A lone tyrosine stands among the aspartates and glutamates of a helical surface on the target, a TY-Chap C-terminal domain-containing protein from Gordonia. The binder modelled against this surface is an antibody Fv. All structures and outcomes described here come from prediction, and none has been measured.

Target sequence: MRHTQHADGAMNHLTTGRPTRADDAGLHDAPTGAARAISWFRTELEQLATLDAEAIARVLDSSRTDHAAMLSVIADCLDEAYEFDAEADEASIRGDDEHAQFCRQESAAWRATVTVLRIADTRLRGDPSSTRHIA

Starting design: VH: QVQLVQSGAEVKKPGASVKVSCKASGYSFLYHRMHWVRQAPGQGLEWMGRIDMIIRLIKYAPRLQDRVTMTRDTSTSTVYMELSSLRSEDTAVYYCARDDDERAIAYWGQGTTVTVSS VL: DVVMTQSPLSLPVTLGQPASISCKSSQSLLHRDGNTNLHWFQQRPGQSPRRLIYKVSNRSSGVPDRFSGSGSGTDFTLKISRVEAEDVGVYYCMQDRRFPDTFGQGTRLEIK

The predicted pose of the binder on its target:
């Protein structure tokens, strides 16, 4: 079953008690080790509603030591995005604009998943400094 | 050398289930998807679905999705296909087939004959 | 579903002569990544299928160079420049551009 959530909650500014978007607090989380970084990526992936919880755990568990596994997962996620793109195109041709929009949103969620996985691959893979600070 | 070795022939009655295994060797099991394809006697090839090994992103052919289940066991490098509520038209040779780095089917098992007879 | 239509369905050929098999898809197989997701398989009598060509024109390892593939969009061709006795069998085109993956009906190549 294809999921229905938007990948895009990050575009909204949060004004209630949190730092402004200029602070970028999610990206500045002080590193306390690989466990905290993994928890952050888990939360990001869960919000996208593409991979299920078991898949997220398995991917993040392997990301420190197995780049080839990560590339394989990224390819699978891109295939999902591409299939939703194709369905969106077909729906547009038949005039089903509501379905086309749904498929574009799903494709965007899978592409966002790929983006998070690529960042996690870089930040978590076997590097003692894997908890890098972002400017 | 890539090898896909399937379980032996099965004879089943209508309404039963069959579970076919495909044991993989000669490559890194986690990095390639496995497909299942069947061929009824004298007929062409029918794609049944595929499973990836890491995230279990499973795709079933729509005609079969209510009756087919694909699983894998990474500790034994084995993929399984189970087809339930068997009918006589399910009589076929069932193949597992691995894709390659181009993500296209490339290697085939020897096939498993499943005969469904009353 | 993408319908894959092969012609001819039966292809008797004299040894040493060329053979040509057509495959047409009901929609474009061009992928956004620039590849065209059309593949060719051979099934000799009593054997499992074997991939000959992937992504239109790329020969799989161990496939003789007398086999070649061409085409684009929806119209594809497999050619055998000189048919040999070992080429007897059924040839299938297949697409994996759109879910679900689909095969053509097959072309039976025989030596006359």
């Amino acid at each position: 079953m294809r999921h229905t959530q938007h990948a895009d909650g990050a575009m909204n500014h949060l004004t209630t008690g949190r730092p402004t978007r200029a602070d970028d607090a999610g990206l500045h989380d002080a590193p306390t080790g690989a466990a905290r970084a993994i928890s952050w990526f888990r939360t990001e992936l869960e919000q996208l509603a593409t991979l299920d919880a078991e898949a997220i755990a398995r991917v993040l568990d392997s990301s420190r030591t197995d780049h080839a596994a990560m590339l394989s997962v990224i390819a699978d996620c891109l295939d999902e995005a591409y299939e939703f793109d194709a369905e969106a195109d077909e729906a547009s041709i038949r005039g089903d604009d509501e379905h086309a929009q749904f498929c574009r949103q799903e494709s965007a969620a899978w592409r966002a998943t790929v983006t998070v996985l690529r960042i996690a691959d870089t930040r978590l893979r076997g590097d003692p400094s894997s908890t890098r600070h972002i400017a | 050398q890539v090898q896909l070795v399937q379980s032996g022939a099965e004879v089943k009655k209508p309404g039963a289930s069959v579970k076919v295994s495909c044991k993989a060797s000669g490559y890194s099991f986690l990095y390639h998807r496995m497909h299942w394809v069947r061929q009824a006697p004298g007929q062409g090839l029918e794609w049944m679905g595929r499973i990836d090994m890491i995230i279990r992103l499973i795709k079933y052919a729509p005609r079969l999705q209510d009756r087919v289940t694909m699983t894998r066991d990474t500790s034994t490098s084995t993929v399984y296909m189970e087809l339930s509520s068997l009918r006589s038209e399910d009589t076929a040779v069932y193949y597992c087939a691995r894709d390659d780095d181009e993500r296209a089917i490339a290697y085939w098992g020897q096939g498993t004959t499943v005969t469904v007879s009353s | 579903d993408v319908v894959m239509t092969q012609s001819p369905l039966s292809l008797p050929v004299t040894l040493g002569q060329p053979a040509s098999i057509s495959c047409k898809s009901s929609q474009s197989l061009l992928h956004r990544d620039g590849n065209t997701n059309l593949h060719w398989f051979q099934q000799r009598p009593g054997q499992s299928p074997r991939r000959l060509i992937y992504k239109v024109s790329n020969r799989s390892s161990g496939v003789p160079d007398r086999f070649s593939g061409s085409g684009s969009g929806t119209d594809f061709t497999l050619k055998i420049s000189r048919v040999e006795a070992e080429d007897v069998g059924v040839y299938y085109c297949m697409q994996d551009r759109r879910f679900p993956d689909t095969f053509g009906q097959g072309t039976r190549l025989e030596i006359k």

Numbering runs sequentially along each chain, not by an antibody scheme. Binder residues are marked heavy-chain or light-chain, and the others belong to the target. Each design is made from, and compared with, the best so far, called the reference.

## Design 1: light-chain position 32

Light-chain R32N, in CDR-L1, makes the modelled interaction weaker. The arginine lies against target Asp85 and forms salt bridges with Asp85 and Asp89, whereas the shorter, neutral asparagine rests on Tyr82.

The antibody also shifts. Target Glu83 loses its contacts with light-chain Arg98 and its backbone hydrogen bond with light-chain Phe99, pairing instead with heavy-chain Arg50 and Lys59. The cost may come from this rearrangement as much as from the lost charge. The starting design remains the reference.

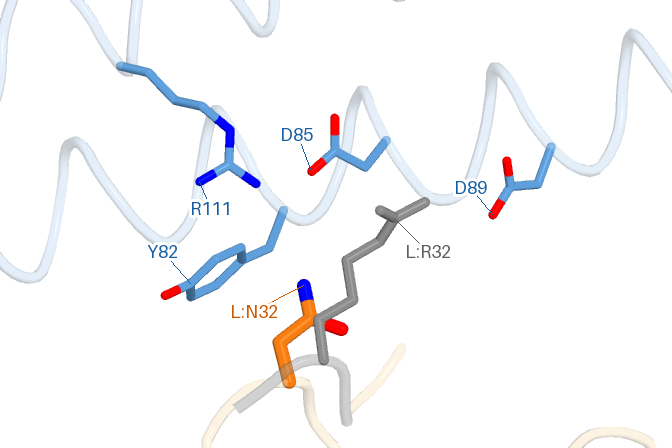
Light-chain R32N, with the old side chain in gray, the new one in orange, and target Tyr82, Asp85 and Asp89 in blue. Here and below, any dashes link polar atoms that lie close in one sampled model; the text counts only contacts that most of the models share.

## Design 2: heavy-chain position 103

Heavy-chain R103G, in CDR-H3, is predicted to be strongly deleterious. In the reference, the arginine lies across target Ala75 and Asp76 and pairs its charge with Asp76 and Asp79. With glycine, no reliable binding arrangement emerges. Glycine offers neither charge nor side-chain packing and can loosen a loop, so any of these effects could contribute.

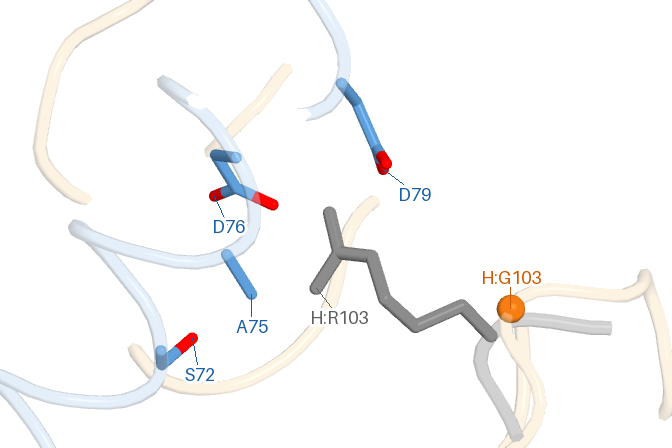
Heavy-chain R103G beside target Ala75, Asp76 and Asp79.

## Design 3: heavy-chain 103 and light-chain 98

The combination heavy-chain R103G + light-chain R98K makes the modelled interaction much weaker. Light-chain Arg98, in CDR-L3, normally touches target Glu83 and Ala86 and forms salt bridges with Glu83, Glu87 and Glu90. Lysine keeps the charge but lacks the broad guanidinium group. The antibody cannot be placed with confidence, and because the glycine alone has that effect, the lysine's own contribution is unknown.

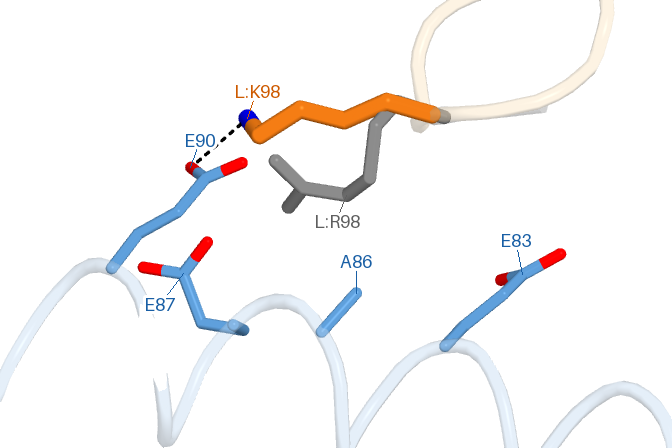
Light-chain R98K with target Glu83, Ala86, Glu87 and Glu90.

## Design 4: heavy-chain positions 54 and 103

Heavy-chain I54W + R103A is predicted to be very harmful. Heavy-chain Ile54, in CDR-H2, sits against the small nonpolar side chains of target Ala69 and Val73. Tryptophan might crowd that patch, while alanine cannot replace the arginine's salt bridges to Asp76 and Asp79. The resulting complex is too uncertain to inspect, and the two effects cannot be separated.

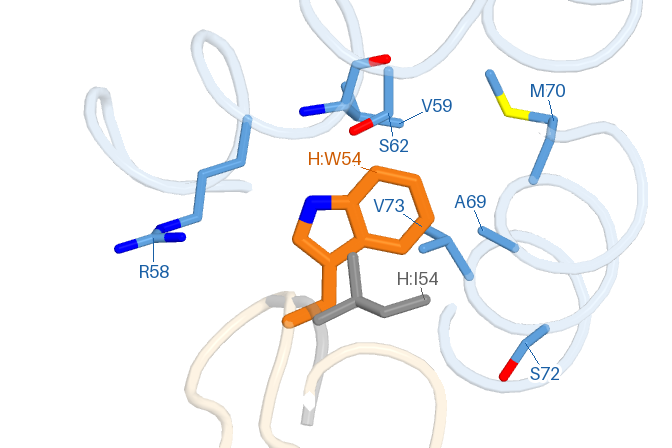
Heavy-chain I54W near target Arg58, Val59, Ala69 and Val73.

## Design 5: heavy-chain position 31

With heavy-chain Y31D, in CDR-H1, the modelled interaction gets far weaker. The tyrosine hydrogen-bonds to target Asp66 and rests against Asp66, Ala68 and Ala69. The aspartate variant finds no dependable position on the target. A likely explanation is that it gives up the ring and its hydrogen-bond donor while bringing a negative charge toward Asp66.

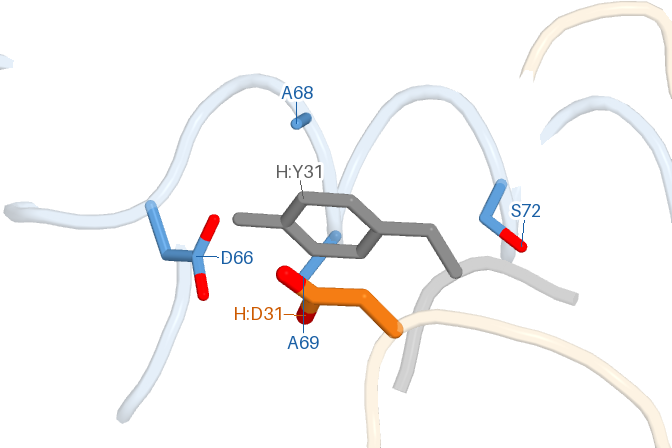
Heavy-chain Y31D alongside target Asp66, Ala68 and Ala69.

## Design 6: heavy-chain 56 and light-chain 99

Heavy-chain R56K + light-chain F99L is predicted to be beneficial. In CDR-H2, the arginine forms a salt bridge with target Glu54 but also sits near the like charge of Arg58. Lysine only grazes Glu54 and no longer has that close approach to Arg58. In CDR-L3, leucine preserves the phenylalanine's packing and backbone hydrogen bond with Glu83, so those contacts need no aromatic ring.

Relief of repulsion is a plausible source of the gain, though neither mutation can be credited separately. Both pass into the new reference.

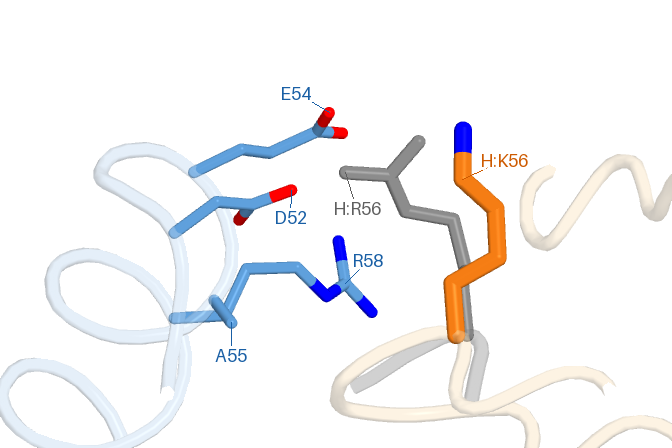
Heavy-chain R56K near target Asp52, Glu54, Ala55 and Arg58.

## Design 7: light-chain position 98

Light-chain R98Q weakens the modelled interaction. The arginine's packing and its salt bridges to target Glu83, Glu87 and Glu90 give way to a hydrogen bond with Glu90, and light-chain Leu99 loses its backbone bond to Glu83. Heavy-chain Arg50 picks up Glu83 and heavy-chain Tyr31 gains a backbone hydrogen bond with Ser72, but these apparently do not make up for removing a cation from the glutamate cluster. The arginine stays.

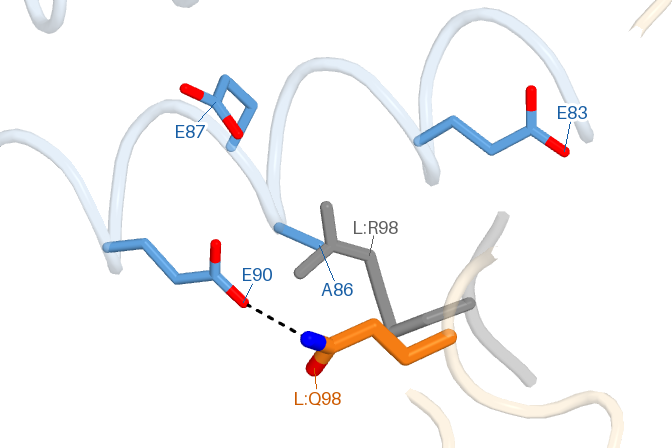
Light-chain R98Q facing target Glu83, Ala86, Glu87 and Glu90.

## Design 8: heavy-chain position 31

The mutation heavy-chain Y31F is predicted to be highly deleterious. Without the hydroxyl, the hydrogen bond to target Asp66 disappears, as does packing against Asp66 and Ala68. The phenylalanine still touches Ala69 and makes a backbone hydrogen bond with Ser72.

The antibody moves as well. Heavy-chain Ile54 leaves Ala69, and heavy-chain Ile55 trades Ala55 and Val73 for Asp76. New salt bridges join heavy-chain Arg50 to Glu83 and heavy-chain Lys56 to target Asp52, without rescuing the design. Since both aspartate and phenylalanine fare poorly here, the tyrosine hydroxyl probably helps hold this end of the interface in register.

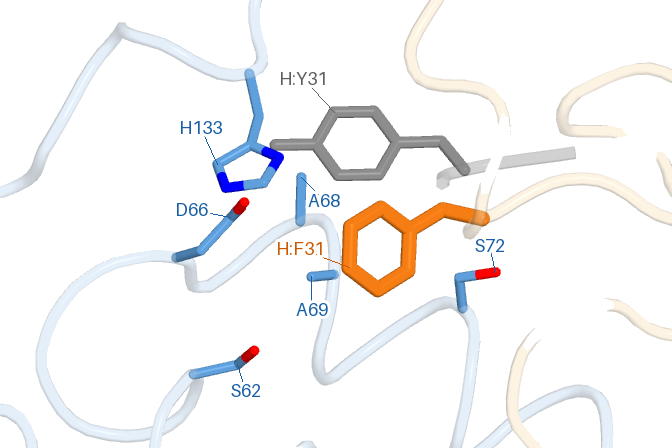
Heavy-chain Y31F with target Asp66, Ala68, Ala69 and Ser72.

## Design 9: heavy-chain 31 and light-chain 99

Under heavy-chain Y31F + light-chain L99F, the modelled interaction becomes much weaker. The first mutation removes the hydroxyl that bonds to target Asp66, and the second restores the starting residue beside Glu83. No trustworthy complex results, so new contacts cannot be assigned. The light-chain reversion evidently does not offset the loss of the tyrosine.

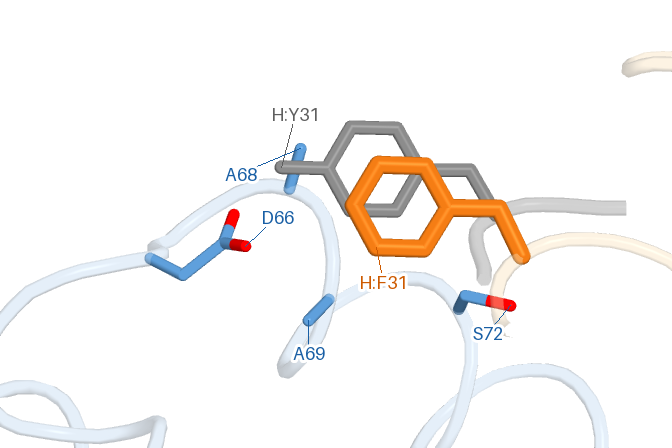
Heavy-chain Y31F shown against target Asp66, Ala68, Ala69 and Ser72.

## Design 10: heavy-chain position 103

Heavy-chain R103V is predicted to be severely harmful. Valine could supply some nonpolar surface near target Ala75, but it cannot pair with Asp76 or Asp79, and the antibody's placement is again uncertain. Every design lacking this arginine behaves alike, which suggests that its charge and reach are what matter. Design 6 remains the reference.

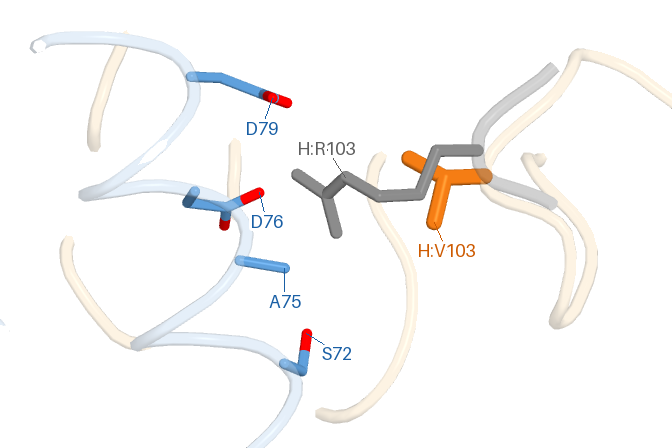
Heavy-chain R103V next to target Ala75, Asp76 and Asp79.

## Design 11: light-chain position 37

With light-chain N37K, in CDR-L1, the modelled interaction gets stronger. Neither asparagine nor lysine makes a lasting contact with the target. Elsewhere, light-chain Arg32 recovers its packing against Asp85 and its salt bridge with Asp89, while heavy-chain Arg103 loses its packing against Asp76.

These contacts do not clearly explain the gain. The extra positive charge may favor the acidic surface from a distance, or the mutation may adjust the loop. This design becomes the reference.

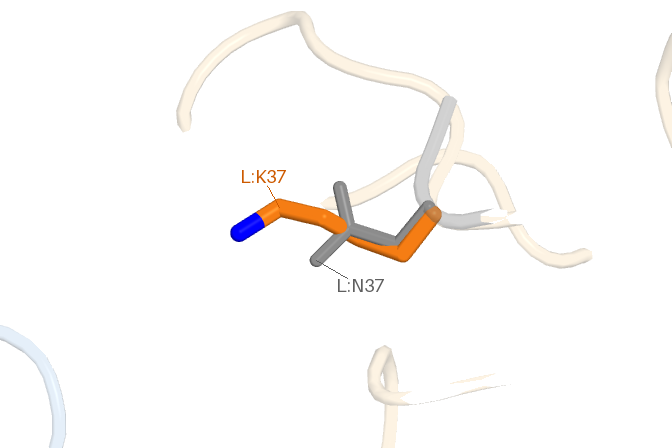
Light-chain N37K, with no target residue near enough to be drawn.

## Design 12: light-chain position 32

Light-chain R32P is predicted to be neutral. The arginine of the current reference touches target Tyr82 and Asp85 and pairs with Asp85 and Asp89, whereas proline keeps only the Tyr82 contact. The salt bridges therefore seem dispensable in this background, perhaps because proline's rigidity compensates. Asparagine made the same contact and fared worse, but in a different background and with a shift of the antibody. Proline is not carried forward.

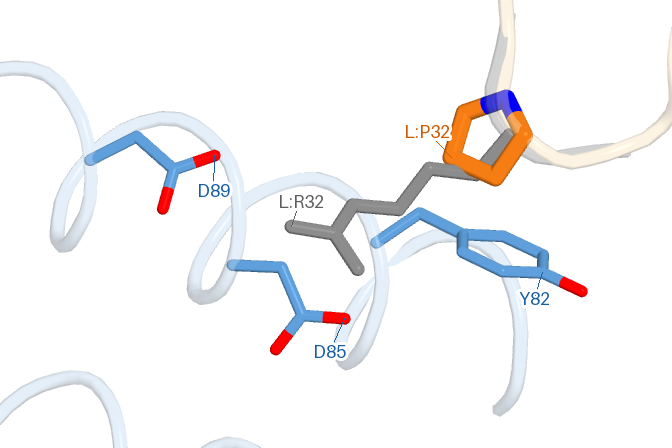
Light-chain R32P beside target Tyr82, Asp85 and Asp89.

## Design 13: heavy-chain position 55

Heavy-chain I55L, in CDR-H2, leaves the modelled interaction essentially unchanged. Both isomers touch target Val73, with leucine meeting Leu51 in place of Ala55. Heavy-chain Tyr31 also gains a backbone hydrogen bond with Ser72. This hydrophobic patch appears to accept either branching pattern, and the reference keeps isoleucine.

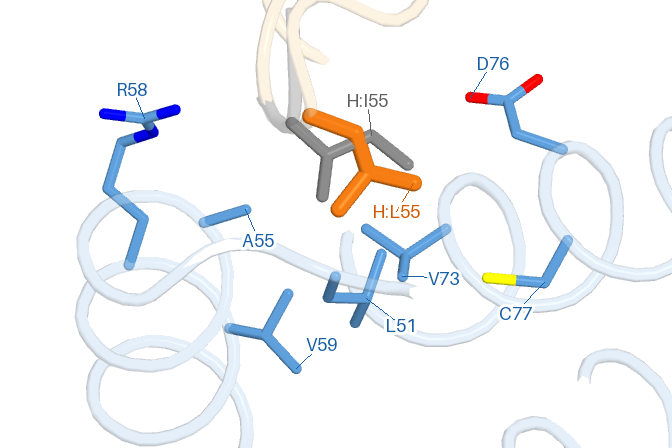
Heavy-chain I55L among target Leu51, Ala55 and Val73.

## Design 14: light-chain position 32

Light-chain R32Y is predicted to be helpful. Tyrosine gives up the arginine's salt bridges but retains its packing against target Tyr82 and Asp85 and extends it to Ala86. It also hydrogen-bonds to Asp89 and to the backbone of Asp85 and Ala86, while heavy-chain Tyr31 gains the backbone bond with Ser72.

Exposed salt bridges often yield little net energy because the charges must shed water. A broad ring with a polar tip may thus suit this spot better than a cation. The mutation joins the reference.

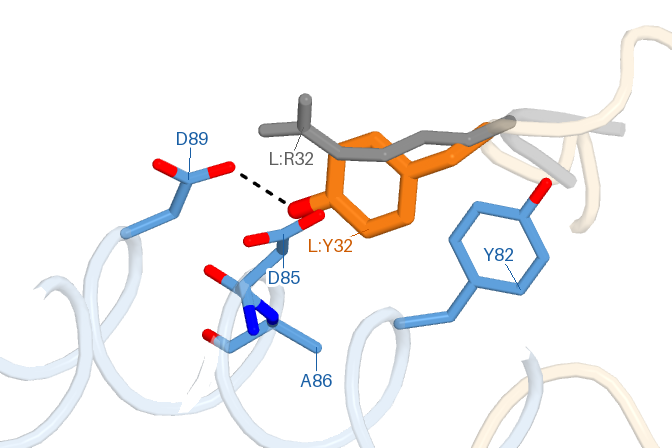
Light-chain R32Y with target Tyr82, Asp85, Ala86 and Asp89.

## Design 15: light-chain position 32

After light-chain Y32I, the modelled interaction gets weaker. Isoleucine touches only target Tyr82, losing the tyrosine's hydrogen bonds and its packing along Asp85 and Ala86. Neighboring light-chain Asp33 also loses contact with Tyr82. Nonpolar bulk alone seems unable to replace the ring and hydroxyl, so tyrosine is retained.

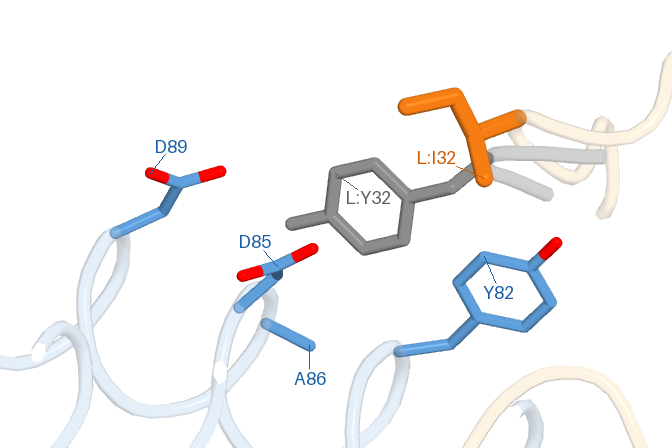
Light-chain Y32I near target Tyr82, Asp85, Ala86 and Asp89.

## What the target asks of a binder

Design 14 is the best overall, carrying heavy-chain R56K and light-chain R32Y + N37K + F99L. Its interface is predicted with confidence, and its modelled interaction is far stronger than that of the starting design.

Final design: VH: QVQLVQSGAEVKKPGASVKVSCKASGYSFLYHRMHWVRQAPGQGLEWMGRIDMIIKLIKYAPRLQDRVTMTRDTSTSTVYMELSSLRSEDTAVYYCARDDDERAIAYWGQGTTVTVSS VL: DVVMTQSPLSLPVTLGQPASISCKSSQSLLHYDGNTKLHWFQQRPGQSPRRLIYKVSNRSSGVPDRFSGSGSGTDFTLKISRVEAEDVGVYYCMQDRRLPDTFGQGTRLEIK

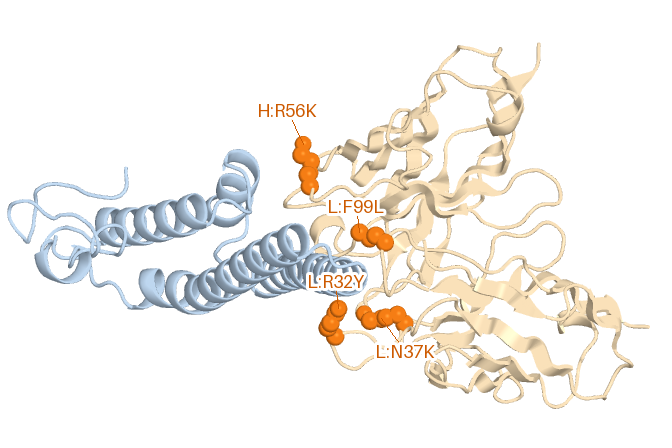
The whole final complex, with the target in pale blue, the binder in pale orange and the side chains that differ from the start as orange spheres.

The predictions favor long, positively charged side chains at the target's acidic clusters: heavy-chain Arg103 at Asp76 and Asp79, and light-chain Arg98 at Glu83, Glu87 and Glu90. Heavy-chain Arg33 and Lys59 add salt bridges to target Asp79 and Glu80, respectively, though their importance is untested. At each end of this acidic stretch the predictions favor a tyrosine that both packs and hydrogen-bonds, with heavy-chain Tyr31 at Asp66 and light-chain Tyr32 between Tyr82 and Asp89.

Aliphatic side chains at heavy-chain positions 54 and 55 cover the patch around target Val73, and leucine is predicted to be harmless at the latter. Heavy-chain Lys56 and light-chain Leu99 are favored as a pair, and light-chain Lys37 is favored without steady contact. The changes to avoid, by these predictions, are above all removing the hydroxyl of heavy-chain Tyr31 or replacing heavy-chain Arg103 with a small neutral residue, followed by glutamine at light-chain 98 and asparagine or isoleucine at light-chain 32.